User: The target is an NTP pyrophosphohydrolase MazG-like domain-containing protein from bacteria.

Target sequence: MTELTRKIEVWAIDRNLHNADSKAQISKLTEEIGELASGVNKGNKDVIKDSIGDAYVVLTILAMQQKVDVRDCIDMAYQEIKGRTGRIVNGIYVKESDLK

Starting nanobody, numbered sequentially along the chain: EVQLVESGGGLVQPGGSLTLSCAASGFAVSTNNVAWYRQAPGKKRELVAGIMTYRDDVYMDSVKGRFTISRDNAKNSVYLQMNSLRAEDTAVYYCAAYLEINGKKYTYWGQGTLVTVSS

Folding the sequences together gives this model.
């Protein structure tokens, strides 16, 4: 994951995408989430894999545009969830603070 | 006024070394992202190495372990140390700076310095 993320970042800098406006990148993320939703609703595994991968690329570039390290973002998220308590409700993990 | 002036290019034999310099004015290299790119004849400009304020330095795969990007804040300059040079490193090398001025993002380029790796 870290090496592929580095390759994505090099690819983005090479094309000056890291220094572009984030509103376009947010719009791209919305498109990828819509494509992912379509793939899930239709049971299309190829579309699901492509959309998840594309969304990760979009998020990596957006992080660069906001001058944050996507690795720090992921680490923050993991540190928050690793101590979280909760349970499964309708197939989705629901944290304790969101129960009730 | 933002300016970037590259220097240090020249003719070198395969296996040799060069140090490229990018002297910046009108902004601080200590607080802004700066990168080296190169363009060989007939090819697209490509990233070589970059200093990003929010992460570790980046390198393209083919130069990793051979090239080192660095900066000197007192001289407001960025350097590219190039070791173990190969013929495929022959290119015009450009310094670029990525600035945000009044909420708008800009990319500024230097004029380039030619590196020729040849016997």
């Amino acid at each position: 994951m870290t090496e592929l993320t580095r390759k994505i970042e090099v690819w983005a800098i090479d094309r000056n995408l890291h220094n572009a406006d984030s509103k376009a990148q947010i719009s791209k993320l919305t498109e990828e989430i819509g494509e992912l939703a379509s793939g899930v609703n239709k049971g299309n595994k190829d579309v699901i894999k492509d959309s998840i991968g594309d969304a990760y690329v979009v998020l990596t570039i957006l992080a660069m545009q906001q001058k944050v390290d996507v690795r720090d973002c992921i680490d923050m998220a993991y540190q928050e969830i690793k101590g979280r308590t909760g349970r499964i409700v309708n197939g989705i993990y629901v944290k304790e603070s969101d129960l009730k | 006024e933002v300016q970037l002036v590259e220097s240090g290019g020249g003719l070198v034999q395969p296996g040799g070394s060069l140090t490229l310099s990018c002297a910046a004015s009108g902004f601080a290299v200590s607080t802004n992202n700066v990168a080296w790119y190169r363009q060989a004849p007939g090819k697209k400009r490509e990233l070589v190495a970059g200093i990003m304020t929010y992460r570790d330095d980046v390198y393209m795969d083919s130069v990793k372990g051979r090239f080192t990007i660095s900066r000197d804040n007192a001289k407001n300059s960025v350097y590219l140390q190039m070791n173990s040079l190969r013929a495929e490193d022959t290119a015009v090398y450009y310094c670029a700076a990525y600035l945000e001025i009044n909420g708008k993002k800009y990319t500024y380029w230097g004029q380039g310095t030619l590196v020729t790796v040849s016997s």

Reply: Every structure and effect described here comes from computational prediction, not measurement.

User: Does the binder attach better after E100->W in CDR3?

Reply: No, it is predicted to attach far less well. E100 only grazes target K67, yet with tryptophan the binder has no reliable placement. Added bulk or the lost negative charge could be responsible.

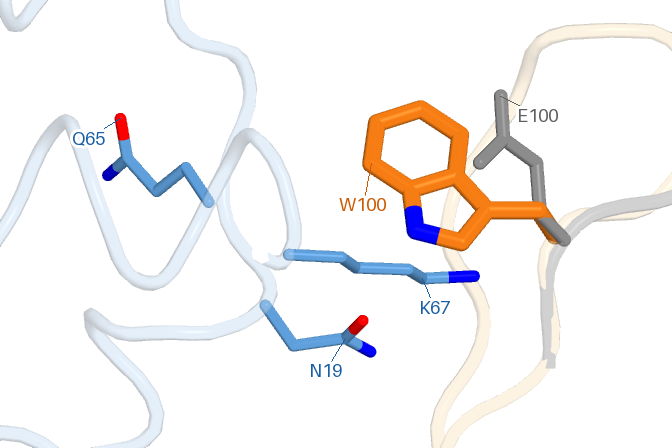
E100->W laid onto the parent's pose, with the old side chain gray, the new one orange and target N19, Q65 and K67 blue. Throughout, dashed lines are the polar contacts of just the one model drawn; the discussion ignores those that don't recur across predictions.

User: Does R55->Y in CDR2 improve or worsen binding?

Reply: It greatly worsens predicted binding. R55 forms a salt bridge with target E9, though it also lies near the like-charged target R71. Tyrosine cannot make that bridge and its ring may fit poorly, but the mutant's pose is too uncertain to tell.

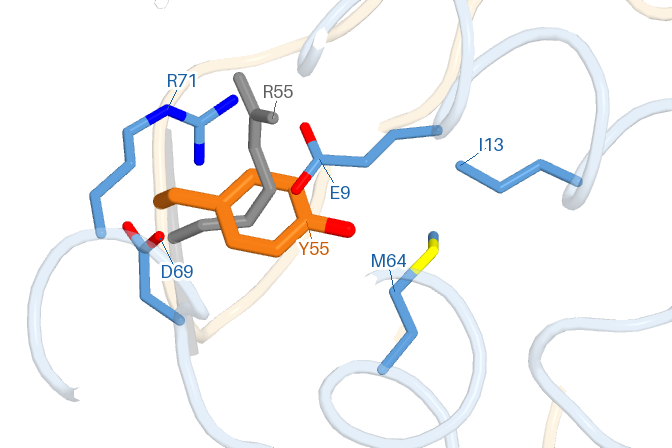
R55->Y with target E9, I13, M64, D69 and R71.

User: What would you expect from N102->G in CDR3?

Reply: Expect roughly unchanged binding. Neither residue makes lasting contact with the target, and the parent stays.

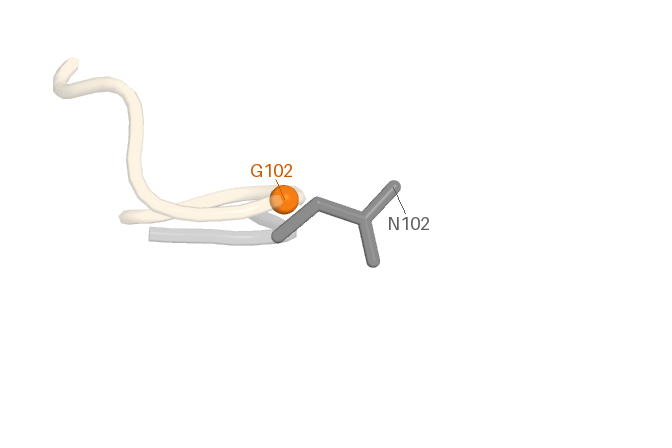
N102->G, with no target residue close enough to draw.

User: Does K105->R in CDR3 make it attach better?

Reply: No, it is predicted to attach about as before. K105 rests against target N19 and hydrogen-bonds to the backbone of target A20 and Q65. Arginine, also long and positive, preserves the N19 and Q65 contacts, which seems sufficient. The parent keeps lysine.

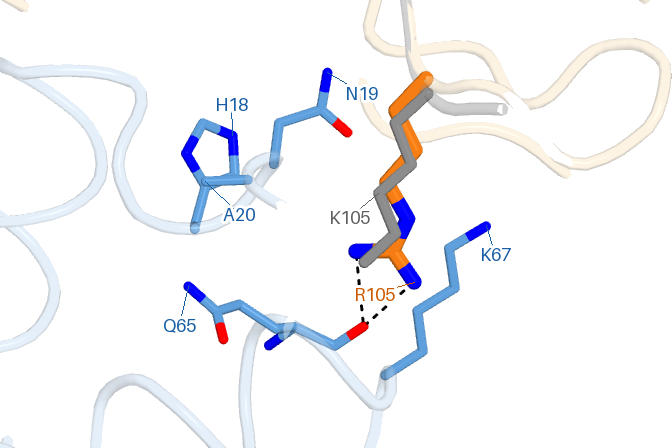
K105->R with target H18, N19, A20, Q65 and K67.

User: Does T107->I in CDR3 help or hurt?

Reply: It hurts predicted binding badly, leaving no dependable pose. T107 hydrogen-bonds to N16 and N19 in a target loop. Isoleucine is similarly branched but lacks the hydroxyl, which probably matters against these two amides.

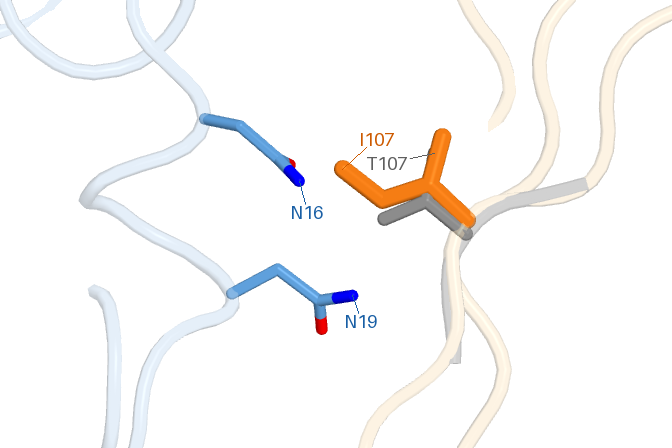
T107->I laid onto the parent's pose, with target N16 and N19.

User: What should I expect from R55->N + Y98->M?

Reply: Expect much weaker binding. In the parent, R55 pairs with target E9, and Y98 in CDR3 lies against target H18 and N19. The mutant cannot be placed with confidence, and the two substitutions' effects cannot be separated.

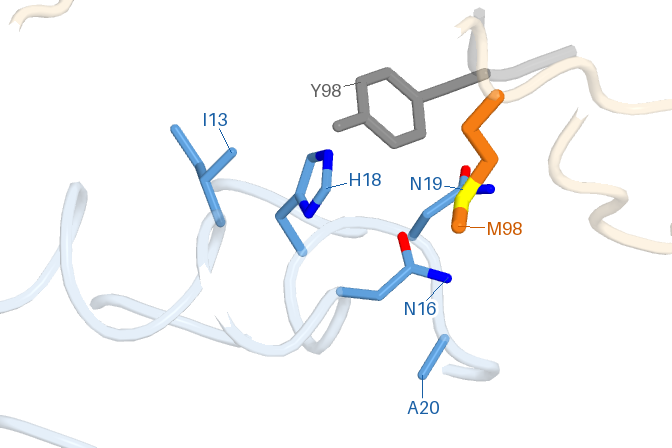
Y98->M with target I13, N16, H18, N19 and A20.

User: Is attachment better after N33->D in CDR1?

Reply: Yes, it is predicted to be better. N33 has no consistent partner, whereas the similarly sized aspartate forms a salt bridge with K67 in a target loop. That charge pairing likely explains the gain, and this mutant becomes the parent.

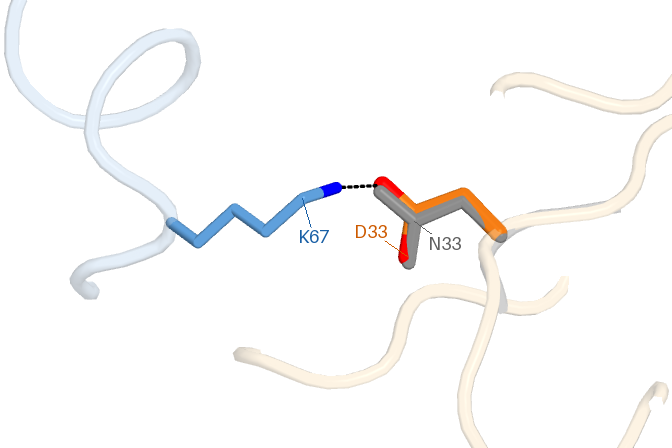
N33->D with target K67.

User: Does Y98->D improve or worsen binding?

Reply: It sharply worsens predicted binding, and no trustworthy pose emerges. A short, charged side chain probably cannot replace the broad ring lying against target H18 and N19.

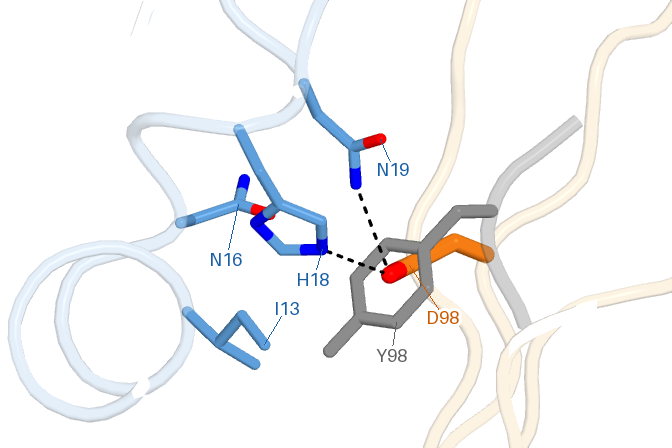
Y98->D with target I13, N16, H18 and N19.

User: What would you expect with K105->S?

Reply: Expect far weaker binding. Serine still touches target N19 but loses the hydrogen bonds to the backbone of target A20 and Q65, presumably because it is too short.

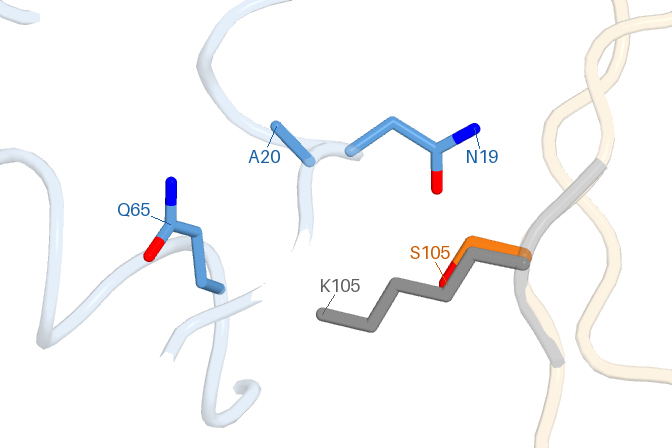
K105->S with target N19, A20 and Q65.

User: Does the binder hold on better with K105->N?

Reply: No, it is predicted to hold less well. Asparagine sits against target N19 and hydrogen-bonds to its backbone, which apparently only partly makes up for losing the bonds to target A20 and Q65.

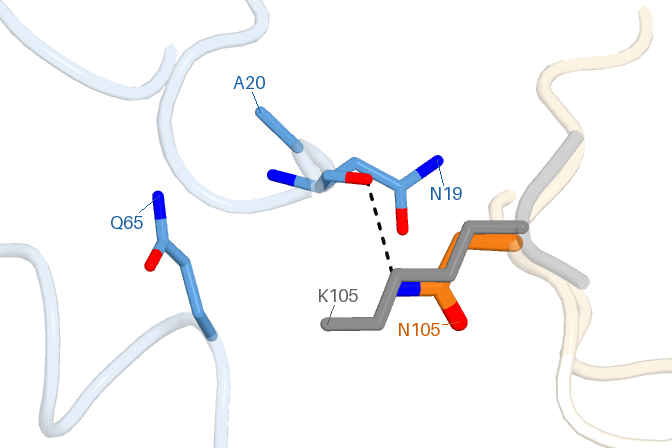
K105->N with target N19, A20 and Q65.

User: Does V58->F + Y98->S strengthen or weaken binding?

Reply: It greatly weakens predicted binding, leaving the pose unresolved. V58 in CDR2 normally meets I13 on a target helix. Phenylalanine might crowd that spot, while serine removes the ring beside target H18 and N19. Either or both could be at fault.

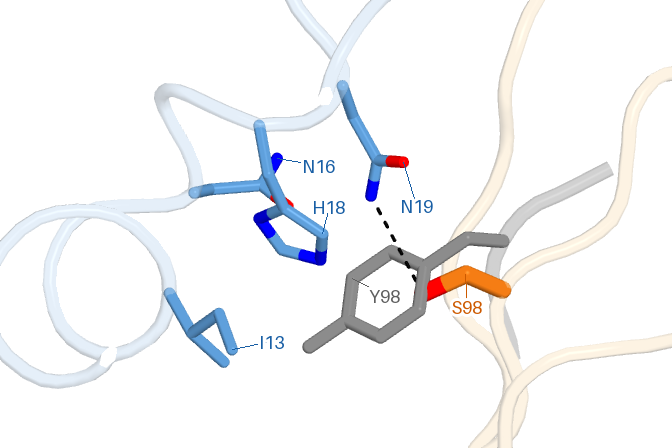
Y98->S with target I13, N16, H18 and N19.

User: What is likely with Y98->F + N102->G?

Reply: Expect stronger binding. F98 retains the packing against target H18 and N19, and binder position 102 still has no steady partner. Since N102->G alone looks neutral in the starting design, removing the tyrosine hydroxyl is the likelier cause, though the contacts do not show why. Both substitutions join N33->D in the parent.

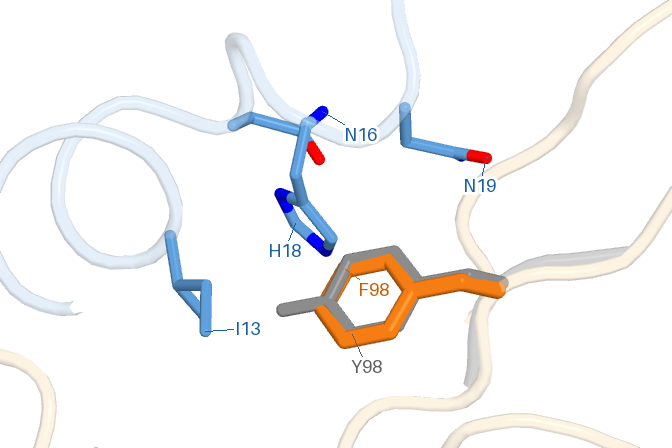
Y98->F with target I13, N16, H18 and N19.

User: Does it attach better after K105->L?

Reply: No, modelled attachment is weaker. Leucine nestles against target N19 and A20, but its hydrocarbon side chain cannot supply the hydrogen bond that this parent's lysine gives to the backbone of target Q65.

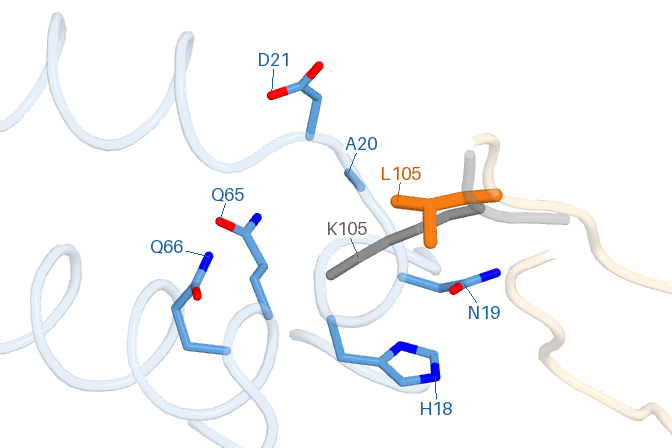
K105->L with target H18, N19, A20, D21, Q65 and Q66.

User: Does R55->L improve or worsen binding?

Reply: It improves predicted binding and enters the parent. Leucine gives up the salt bridge but still packs against target E9, adds contact with target D69 and removes the like charge near target R71. Binder K105 also regains its bond to the backbone of target A20. The bridge thus appears dispensable, so tyrosine's trouble in the earlier parent may be one of shape.

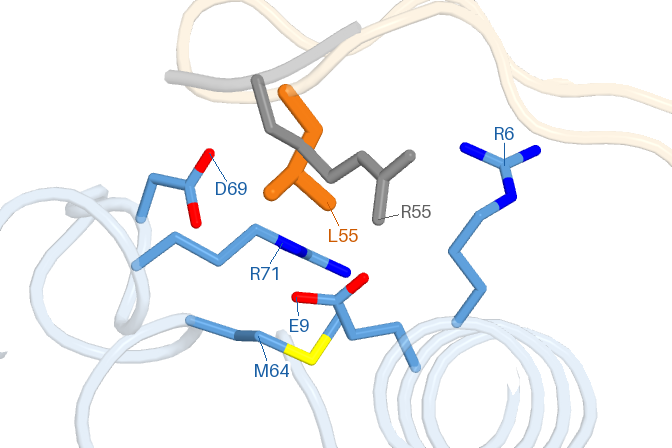
R55->L with target R6, E9, M64, D69 and R71.

User: What would you expect from K105->T?

Reply: Expect much weaker binding. Threonine stays against target N19 without bonding to target A20 or Q65. Binder Y106 and T107 also lose their hydrogen bonds to N19, suggesting that the disturbance spreads along CDR3. A new contact between binder V58 and target R6 does not compensate.

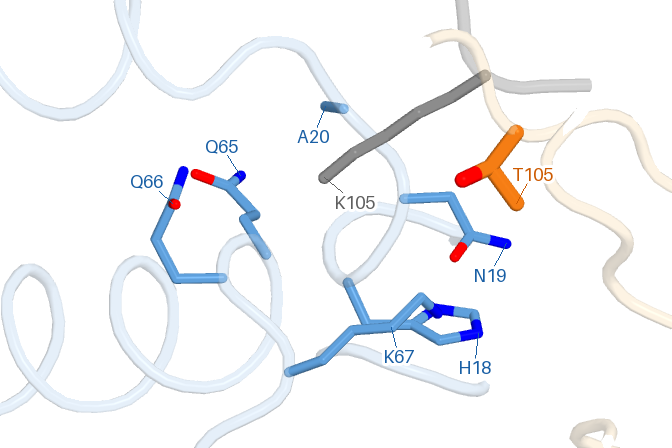
K105->T with target H18, N19, A20, Q65, Q66 and K67.

User: Does K104->E in CDR3 give better attachment?

Reply: No, predicted attachment is about the same. Neither side chain engages the target consistently, which may be why reversing the charge matters little. The parent is unchanged.

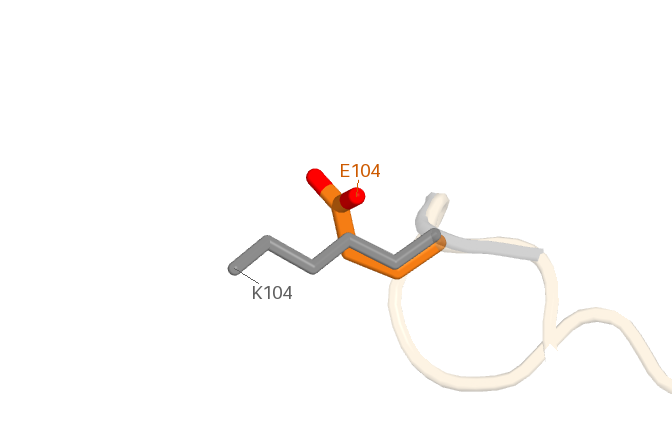
K104->E, with no target residue close enough to draw.

User: Does F98->H help or hurt?

Reply: It hurts computed binding severely, although histidine keeps the packing against target H18 and N19 and adds hydrogen bonds to target N16 and H18. The contacts do not explain the loss. One possibility is that burying a polar ring costs more than those bonds repay.

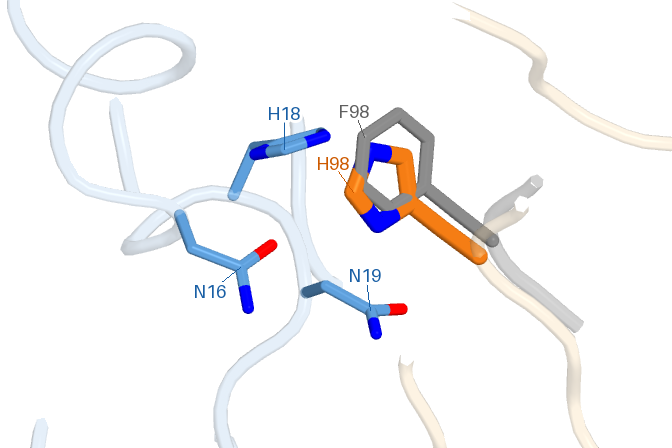
F98->H with target N16, H18 and N19.

User: What should I expect from D56->T in CDR2?

Reply: Expect little change in binding. Unlike the unengaged aspartate, threonine hydrogen-bonds to target R6. Binder V58 also meets R6, and binder D61 and K64 no longer sit near the like charges of target E3 and R6. These seemingly helpful changes bring no clear gain, so D56 stays.

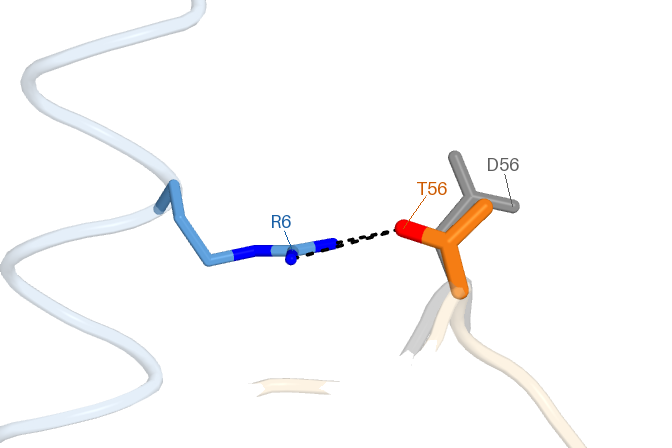
D56->T with target R6.

User: Does the binder attach better after Y54->M in CDR2?

Reply: No, it is predicted to attach less well. Y54 spans target M64, K67 and V68, while methionine touches only K67. The narrower side chain probably covers too little of this patch, even with binder V58 gaining contact with target V10.

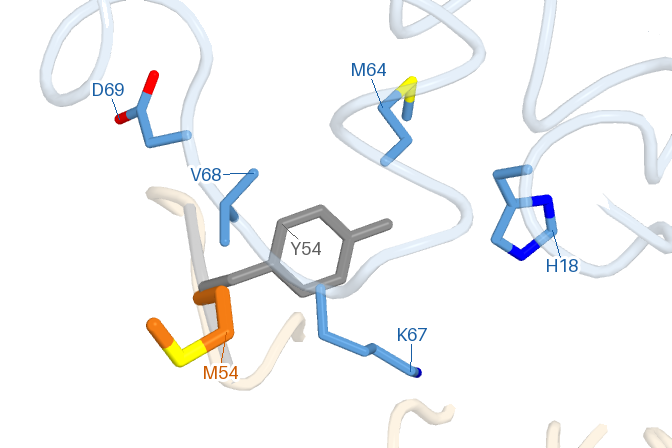
Y54->M with target H18, M64, K67, V68 and D69.

User: Which design is best overall?

Reply: The one carrying N33->D + R55->L + Y98->F + N102->G. It is predicted to bind far better than the start, with a confidently modelled interface.

Its sequence: EVQLVESGGGLVQPGGSLTLSCAASGFAVSTNDVAWYRQAPGKKRELVAGIMTYLDDVYMDSVKGRFTISRDNAKNSVYLQMNSLRAEDTAVYYCAAFLEIGGKKYTYWGQGTLVTVSS

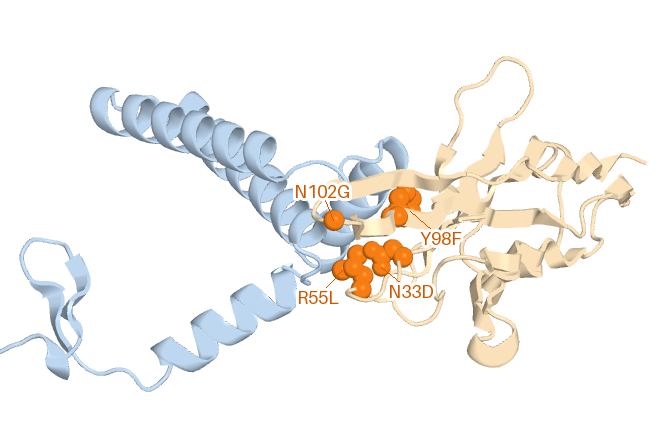
The whole final complex, with the target pale blue, the binder pale orange and side chains that differ from the start as orange spheres.

User: What does this target want from a binder?

Reply: Around target N16, H18 and N19, the predictions favor a nonpolar aromatic ring at binder position 98 and the hydrogen-bonding T107. Binder position 105 does best with a long, positive side chain, lysine or arginine, that reaches the backbone of target Q65.

Near target K67, they favor aspartate at binder position 33 and the broad ring of Y54, with leucine at 55 against target E9 and D69. Binder Y37 and L47 in the framework, with M52 and V58, cover the target's helical patch of V10, I13 and D14, though no single substitution probes their preferences.

The predictions argue against tyrosine at binder position 55, aspartate or histidine at 98, tryptophan at 100, shorter uncharged residues at 105 and isoleucine at 107. Extra hydrogen bonds alone, as at 56 and 98, do not ensure stronger predicted binding.